User: How can a small helical binder grip a surface crowded with arginines and lysines, whose flexible, charged side chains are comfortable in water? My target is the organic hydroperoxide resistance transcriptional regulator from Stappiaceae.

Target sequence: MQAMQASQVVKAIRKIVRAIDLRSREVSRLTGLTIPQIVVLQGIRDLGEVTTKALSDNADLSSATVVTILDKLEEKGLVERYRSVSDRRIVHAKLTKSGKEVASNLPGLLHEEFVRKFDDLNAEDRTHLVSSIEQIAEMMNAHKLDAAPILMTGKLSG

Starting 91-residue minibinder: MTLEELEDKVEEYFDEVIANNDLDALEKYVDYLDQYLNKLMDNDISVSDKSYKKLMKFARKLEKFDEKTGLFNDVQLSAIASQAFWLKELQ

Structure prediction before any mutation:
Amino acid sequence: MQAMQASQVVKAIRKIVRAIDLRSREVSRLTGLTIPQIVVLQGIRDLGEVTTKALSDNADLSSATVVTILDKLEEKGLVERYRSVSDRRIVHAKLTKSGKEVASNLPGLLHEEFVRKFDDLNAEDRTHLVSSIEQIAEMMNAHKLDAAPILMTGKLSG
Amino acid sequence: MTLEELEDKVEEYFDEVIANNDLDALEKYVDYLDQYLNKLMDNDISVSDKSYKKLMKFARKLEKFDEKTGLFNDVQLSAIASQAFWLKELQ
């Protein structure tokens, strides 16, 4: 029945989201960093010496949120900020020595075992899975997800 | 462990956190509530209305407890918020 298959898809997605949530919390427990802090730290690692605007765009977070996260990372000694030599209105962020060490040892948010299993599939099966999940994402209007990496940083409101 | 036994463990460690400022008990609270949530999902079971109200009350009281004491770190607070999110999703 069509309704049963749609329910099966929704249940599968719910389990995937839960697995990602549990993995992200494990990484947070191991590192002592919240997920938004991890995402911003990874952004600096991957993009190099960057502006807050570039990080905001990369992390899909507001500039104000990125500044707050950078404050926390700087307090932890992982990031330092400085003004651009050519334009002092521009502030750059870069990793400290400690920040580079933390960033290079970050456990991946994507499960390594999943990647290995996926890469072991033949090309036809890989393409089919990618097409299917992209189709499902479009049906679920996934472009409406904003700041999904930060949904776990908010305080519970009663 | 059954859902009932897991819920009882969650309550036991909630009480221990509040009564004794016990952060090791908080770790147990989080662990048992994750086991409870995982068991609901693995068996395609919704949270009962009674259990939902009780467990959400624990989460809110833990946040208030931290507001007064400052004992929880950001990672612990994020875990409590995540579990409250999943309680709502499985209601």

Advisor: It has to compensate for the water it displaces. All structures and outcomes here come from a model's predictions, with nothing measured in a lab. Each candidate carries swaps in the binder and is compared with the running best, initially your starting design.

User: Glu63 lies against target Lys155 and Leu156, hydrogen-bonding to the latter's backbone. Does Glu63→Ile raise binding?

Advisor: It doesn't; predicted binding is flat, and the swap is dropped. Ile63 has no lasting contact, while binder Glu89 gains a salt bridge to target Arg14. The old contacts seem dispensable.

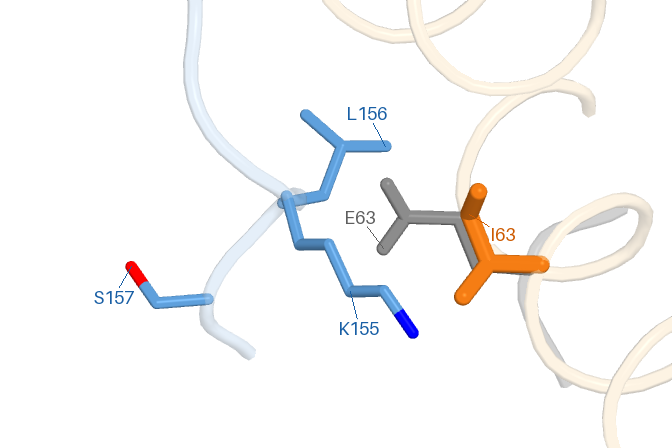
Glu63→Ile near target Lys155 and Leu156, with the old side chain gray, the new orange and target residues blue. Throughout, dashed lines are the polar contacts of just the one model drawn; the text goes by what most predictions agree on, which may be fewer bonds.

User: Asn38 hydrogen-bonds to target Arg18, and loop residue Asp44 forms a salt bridge with target Lys11. Do Asn38→Tyr and Asp44→Trp make the binder stick better?

Advisor: No, predicted binding is far worse. The model cannot place the binder reliably. Trading two polar contacts for bulky rings may be responsible, though their effects aren't separated.

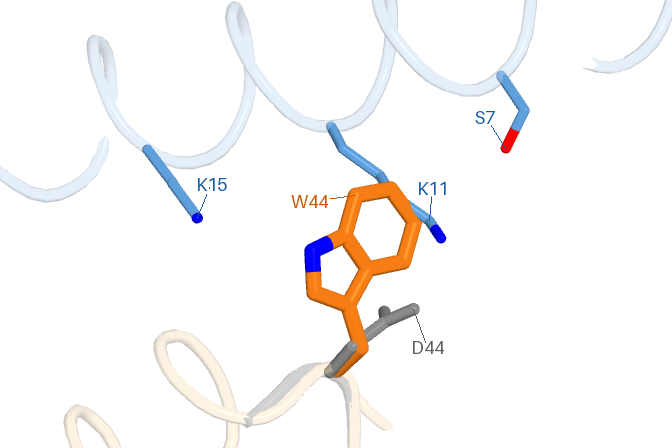
Asp44→Trp overlaid on the earlier pose, near target Lys11 and Lys15.

User: Asp66 has no stable target contact, and Ser78 grazes target Thr34 and Thr153. Will Asp66→Gln with Ser78→Ile engage the target more strongly?

Advisor: No, much less strongly in the prediction. No dependable pose emerges, so contacts can't show which swap is responsible.

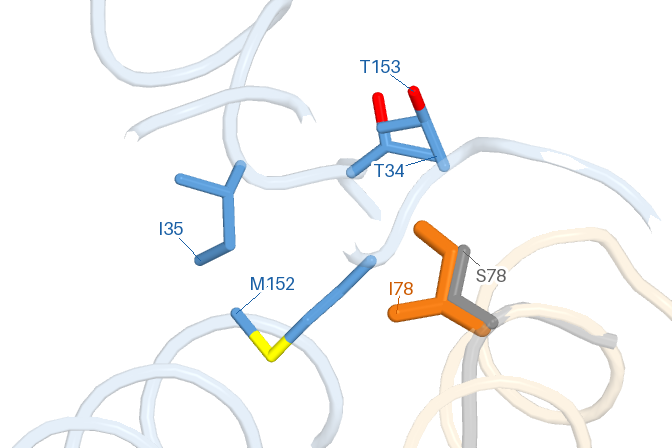
Ser78→Ile overlaid on the earlier pose, near target Thr34, Ile35 and Thr153.

User: Next to Ser78 on helix 4, Ala79 brushes target Arg25. What are Ser78→Lys and Ala79→Leu likely to do?

Advisor: Likely diminish binding greatly, with the modelled placement left uncertain. Lysine may be repelled by this positive surface, but the leucine could also contribute.

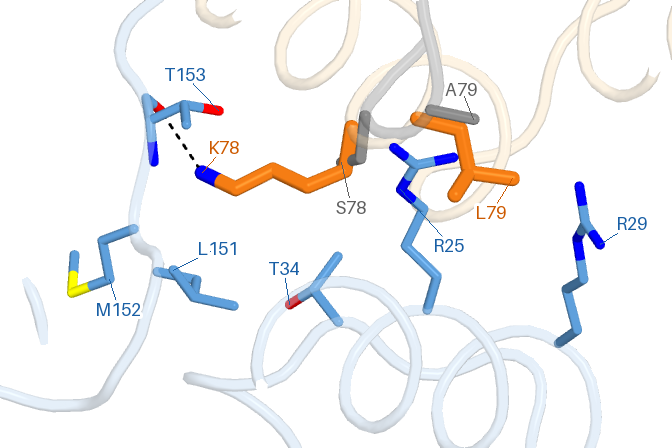
Ser78→Lys and Ala79→Leu near target Arg25, Arg29, Thr34 and Thr153.

User: Does Asn38→Gln, changing helix 2's hydrogen-bond partner for target Arg18, improve or worsen binding?

Advisor: It worsens predicted binding. Gln38 only skims target Arg18 and Leu22. The extra methylene probably carries the amide out of bonding position.

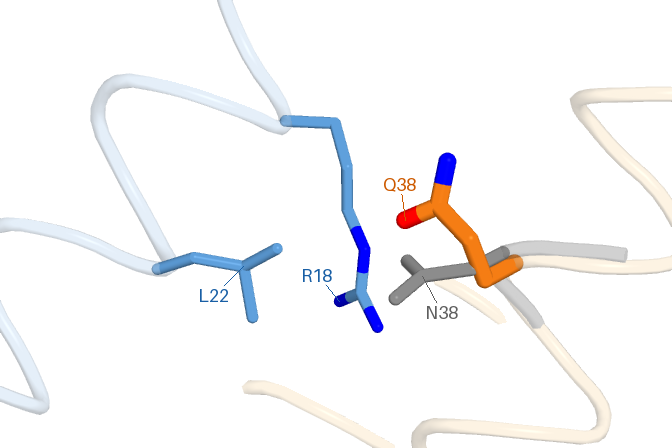
Asn38→Gln near target Arg18 and Leu22.

User: Asp74 rests on target Thr34 and pairs with Lys72, while Ala79 hardly reaches target Arg25. Say whether Asp74→Glu with Ala79→Asp raises binding.

Advisor: It does in the model, and this becomes the running best. Glu74 still touches target Thr34, hydrogen-bonds to Gln37 and switches its salt bridge to Lys76. Asp79 bridges target Arg25 and Arg29, and binder Val75 also gains contact with that Arg29. Better charge pairing is the likely reason, though neither swap earns the credit alone.

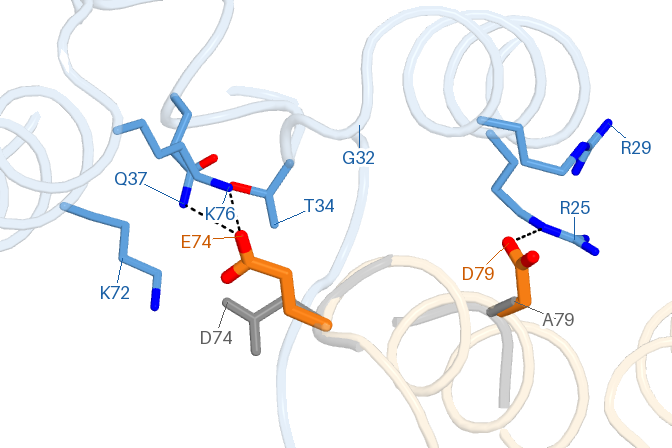
Asp74→Glu and Ala79→Asp near target Arg25, Arg29, Gln37, Lys72 and Lys76.

User: Leu37 leans on target Arg18, and Ala59 grazes target Leu156. Do Leu37→Phe and Ala59→Leu make it stick better?

Advisor: No, predicted binding stays roughly where it was, so neither is kept. Phe37 still meets target Arg18, Leu59 has no lasting contact, and binder Ser82 now touches target Arg25. Either leucine or phenylalanine can apparently cover the Arg18 side chain.

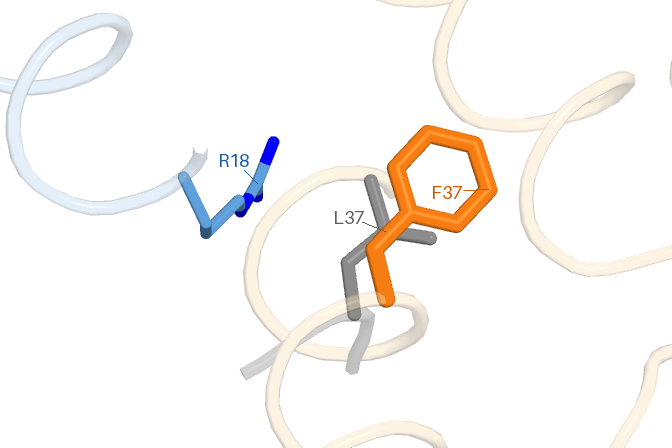
Leu37→Phe beside target Arg18.

User: Asp44 both lies against target Lys11 and pairs with its charge. Will Asp44→Gly engage the target more strongly?

Advisor: No, the computed binding is far weaker. There is no trustworthy pose. Glycine removes the charge and may loosen the loop, and either could cost the binder an anchor.

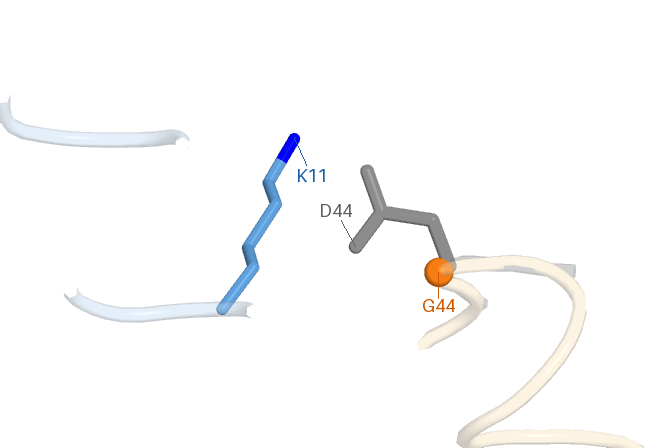
Asp44→Gly overlaid on the earlier pose, near target Lys11.

User: In the running best, Glu89 forms a salt bridge with target Arg14. What's Glu89→Trp likely to do?

Advisor: It is expected to diminish binding. Trp89 lies against target Arg14 and Val17, and binder Leu90 also reaches that arginine. The added packing apparently doesn't repay the lost charge pair.

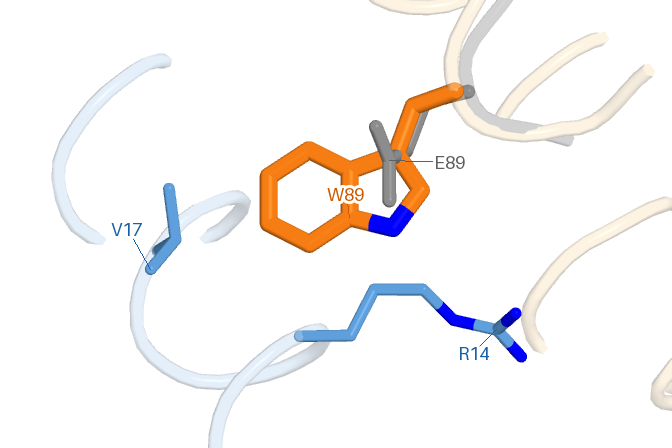
Glu89→Trp near target Arg14 and Val17.

User: Ser78 now lightly touches target Leu151, Met152 and Thr153. Can you tell me whether Ser78→Gln improves or worsens binding?

Advisor: It improves predicted binding and joins the running best. Gln78 hydrogen-bonds to target Ser28 and the Ile35 backbone, nestling against Thr34 and Ile35. Binder Ser82 also gains contact with target Arg25. Glutamine's longer side chain, tipped with both a donor and an acceptor, seems to reach partners that serine cannot.

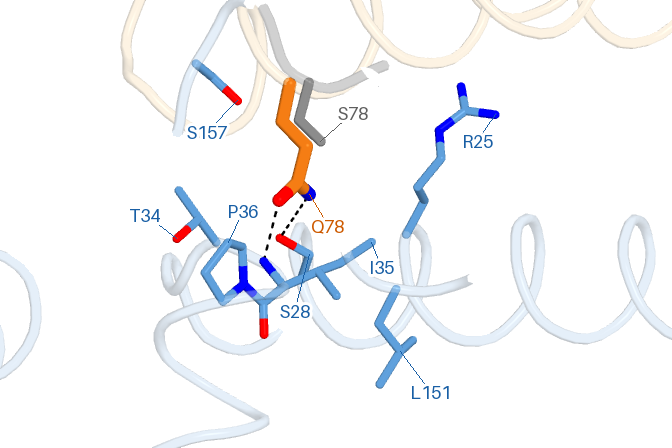
Ser78→Gln near target Ser28, Thr34 and Ile35.

User: Ala59, on helix 3, now has no consistent target contact. Does Ala59→Tyr raise binding?

Advisor: It doesn't; it sharply lowers predicted binding. The pose is unreliable, and contacts don't explain why. Since leucine was tolerated in an earlier pair, perhaps the larger ring disturbs the binder's own packing.

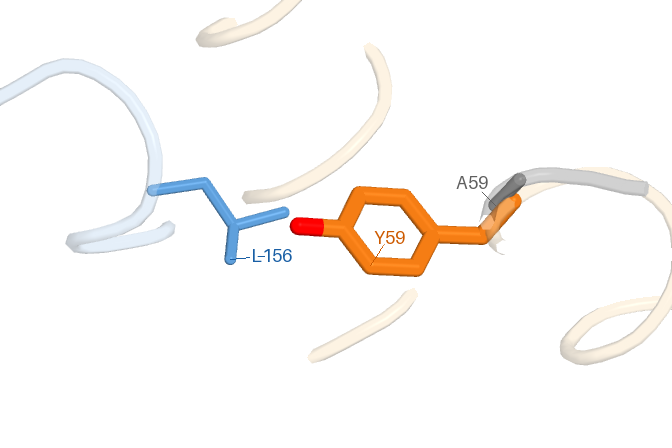
Ala59→Tyr overlaid on the earlier pose, near target Leu156.

User: Asp34, on helix 2, forms salt bridges with target Arg18 and Arg25, makes a backbone hydrogen bond with Arg18 and touches Leu22. Does Asp34→Asn make it stick better?

Advisor: No, modelled binding is much worse. Asn34 retains only a hydrogen bond to target Arg18. Binder Glu74, Gln78 and Asp79 also lose interactions with target Lys76, Ile35 and Arg25, respectively. Asparagine is nearly the same size, so the charge probably helps seat the whole interface.

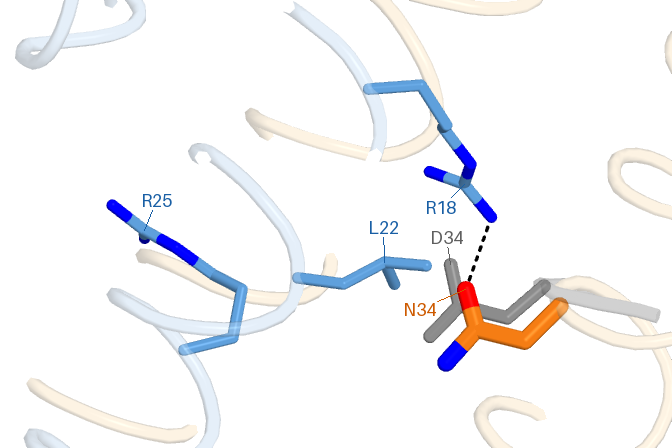
Asp34→Asn near target Arg18, Leu22 and Arg25.

User: Val75 sits against target Ser28, Arg29, Gly32 and Leu33, where a helix meets a loop. Will Val75→Ala engage the target more strongly?

Advisor: No, less strongly, by prediction. Ala75 merely brushes target Ser28, while binder Glu74 loses its salt bridge and Gln78 its hydrogen bonds. Valine's bulk probably steadies these polar neighbors.

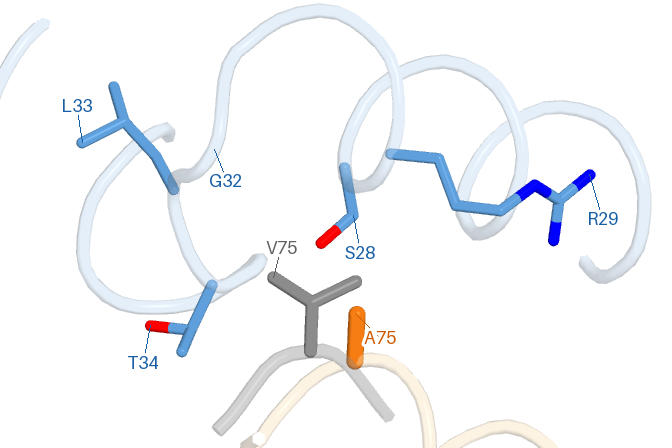
Val75→Ala near target Ser28, Arg29, Gly32 and Leu33.

User: Asn38 still hydrogen-bonds to target Arg18. What's Asn38→Asp likely to do?

Advisor: Likely nothing, the model suggests, so asparagine stays. Asp38 forms a salt bridge with target Arg18, which already pairs with binder Asp34 and may gain little from another charge.

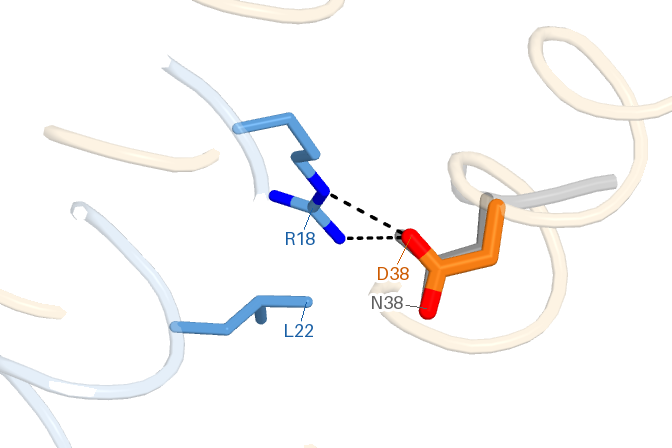
Asn38→Asp near target Arg18 and Leu22.

User: Gln78 bonds to target Ser28 and Ile35, and Leu90 skims target Arg14. Do Gln78→Phe and Leu90→Phe improve or worsen binding?

Advisor: They greatly worsen predicted binding. No convincing pose remains. Phenylalanine cannot make glutamine's hydrogen bonds, a plausible cause, although Phe90 may share the blame.

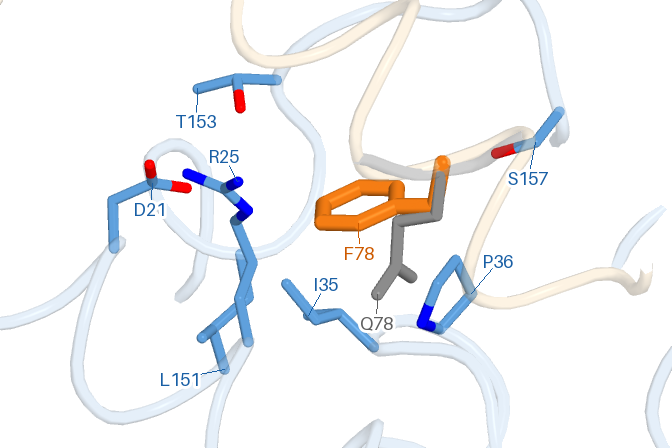
Gln78→Phe overlaid on the earlier pose, near target Arg25, Ile35 and Pro36.

User: Val10, on helix 1, has no lasting target contact, while Asp79 pairs with target Arg25 and Arg29. Say whether Val10→Ile with Asp79→Ala raises binding.

Advisor: It doesn't; computed binding falls. Ile10 stays off the interface and Ala79 just grazes target Arg25. Binder Val75 and Ser82 also lose their arginine contacts. The missing salt bridges are the likelier cause, though the swaps aren't tested separately.

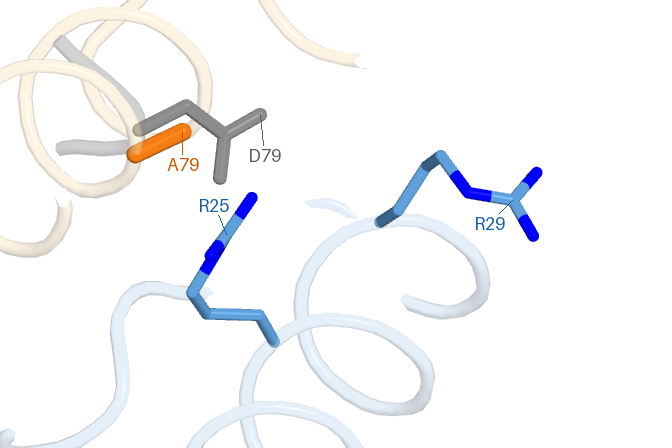
Asp79→Ala near target Arg25 and Arg29.

User: Glu74 contacts target Thr34, Gln37 and Lys76. Will Glu74→Leu engage the target more strongly?

Advisor: No, far less strongly in the model. The binder has no clear placement. Aspartate and glutamate each find a target lysine from here, so the missing carboxylate probably matters.

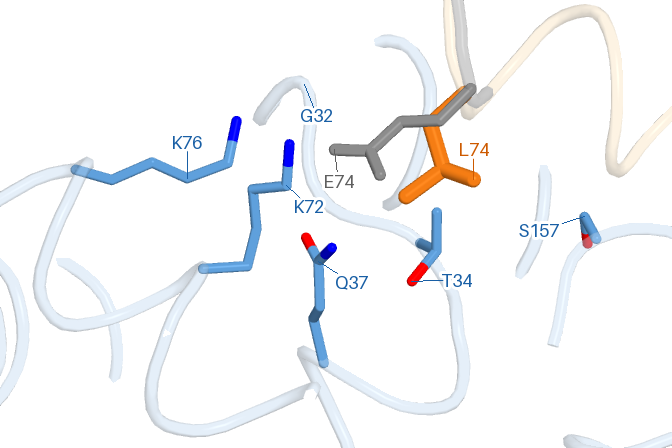
Glu74→Leu overlaid on the earlier pose, near target Thr34, Gln37 and Lys76.

User: Which candidate is best overall?

Advisor: The one carrying Asp74→Glu, Ser78→Gln and Ala79→Asp. It is predicted to bind far better than the start, with a confidently modelled interface.

Its sequence: MTLEELEDKVEEYFDEVIANNDLDALEKYVDYLDQYLNKLMDNDISVSDKSYKKLMKFARKLEKFDEKTGLFNEVQLQDIASQAFWLKELQ

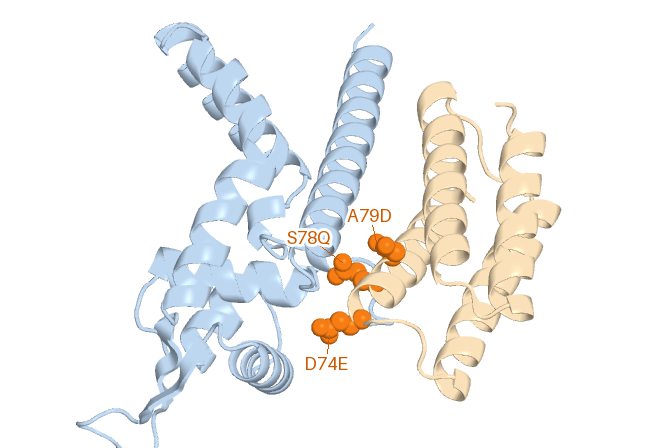
The final complex, with the target pale blue, the binder pale orange and side chains changed from the start as orange spheres.

User: What does this target want from a binder?

Advisor: The predictions favor well-placed carboxylates: binder Asp34 facing target Arg18 and Arg25, Asp44 facing target Lys11, Glu74 facing target Lys76, and probably Asp79 facing target Arg25 and Arg29. They also favor glutamine's reach at binder position 78, valine's bulk at 75 and a short polar side chain at 38, either asparagine or aspartate.

Binder Leu37, Met41 and Trp86 cover the target helix around Arg18, and binder Ser82 and Trp86 hydrogen-bond to target Asp21, though of these only position 37 is varied.

The predictions argue against neutralizing the anchoring acids, shrinking Val75, lengthening Asn38, or putting large aromatic rings at binder positions 59 and 89.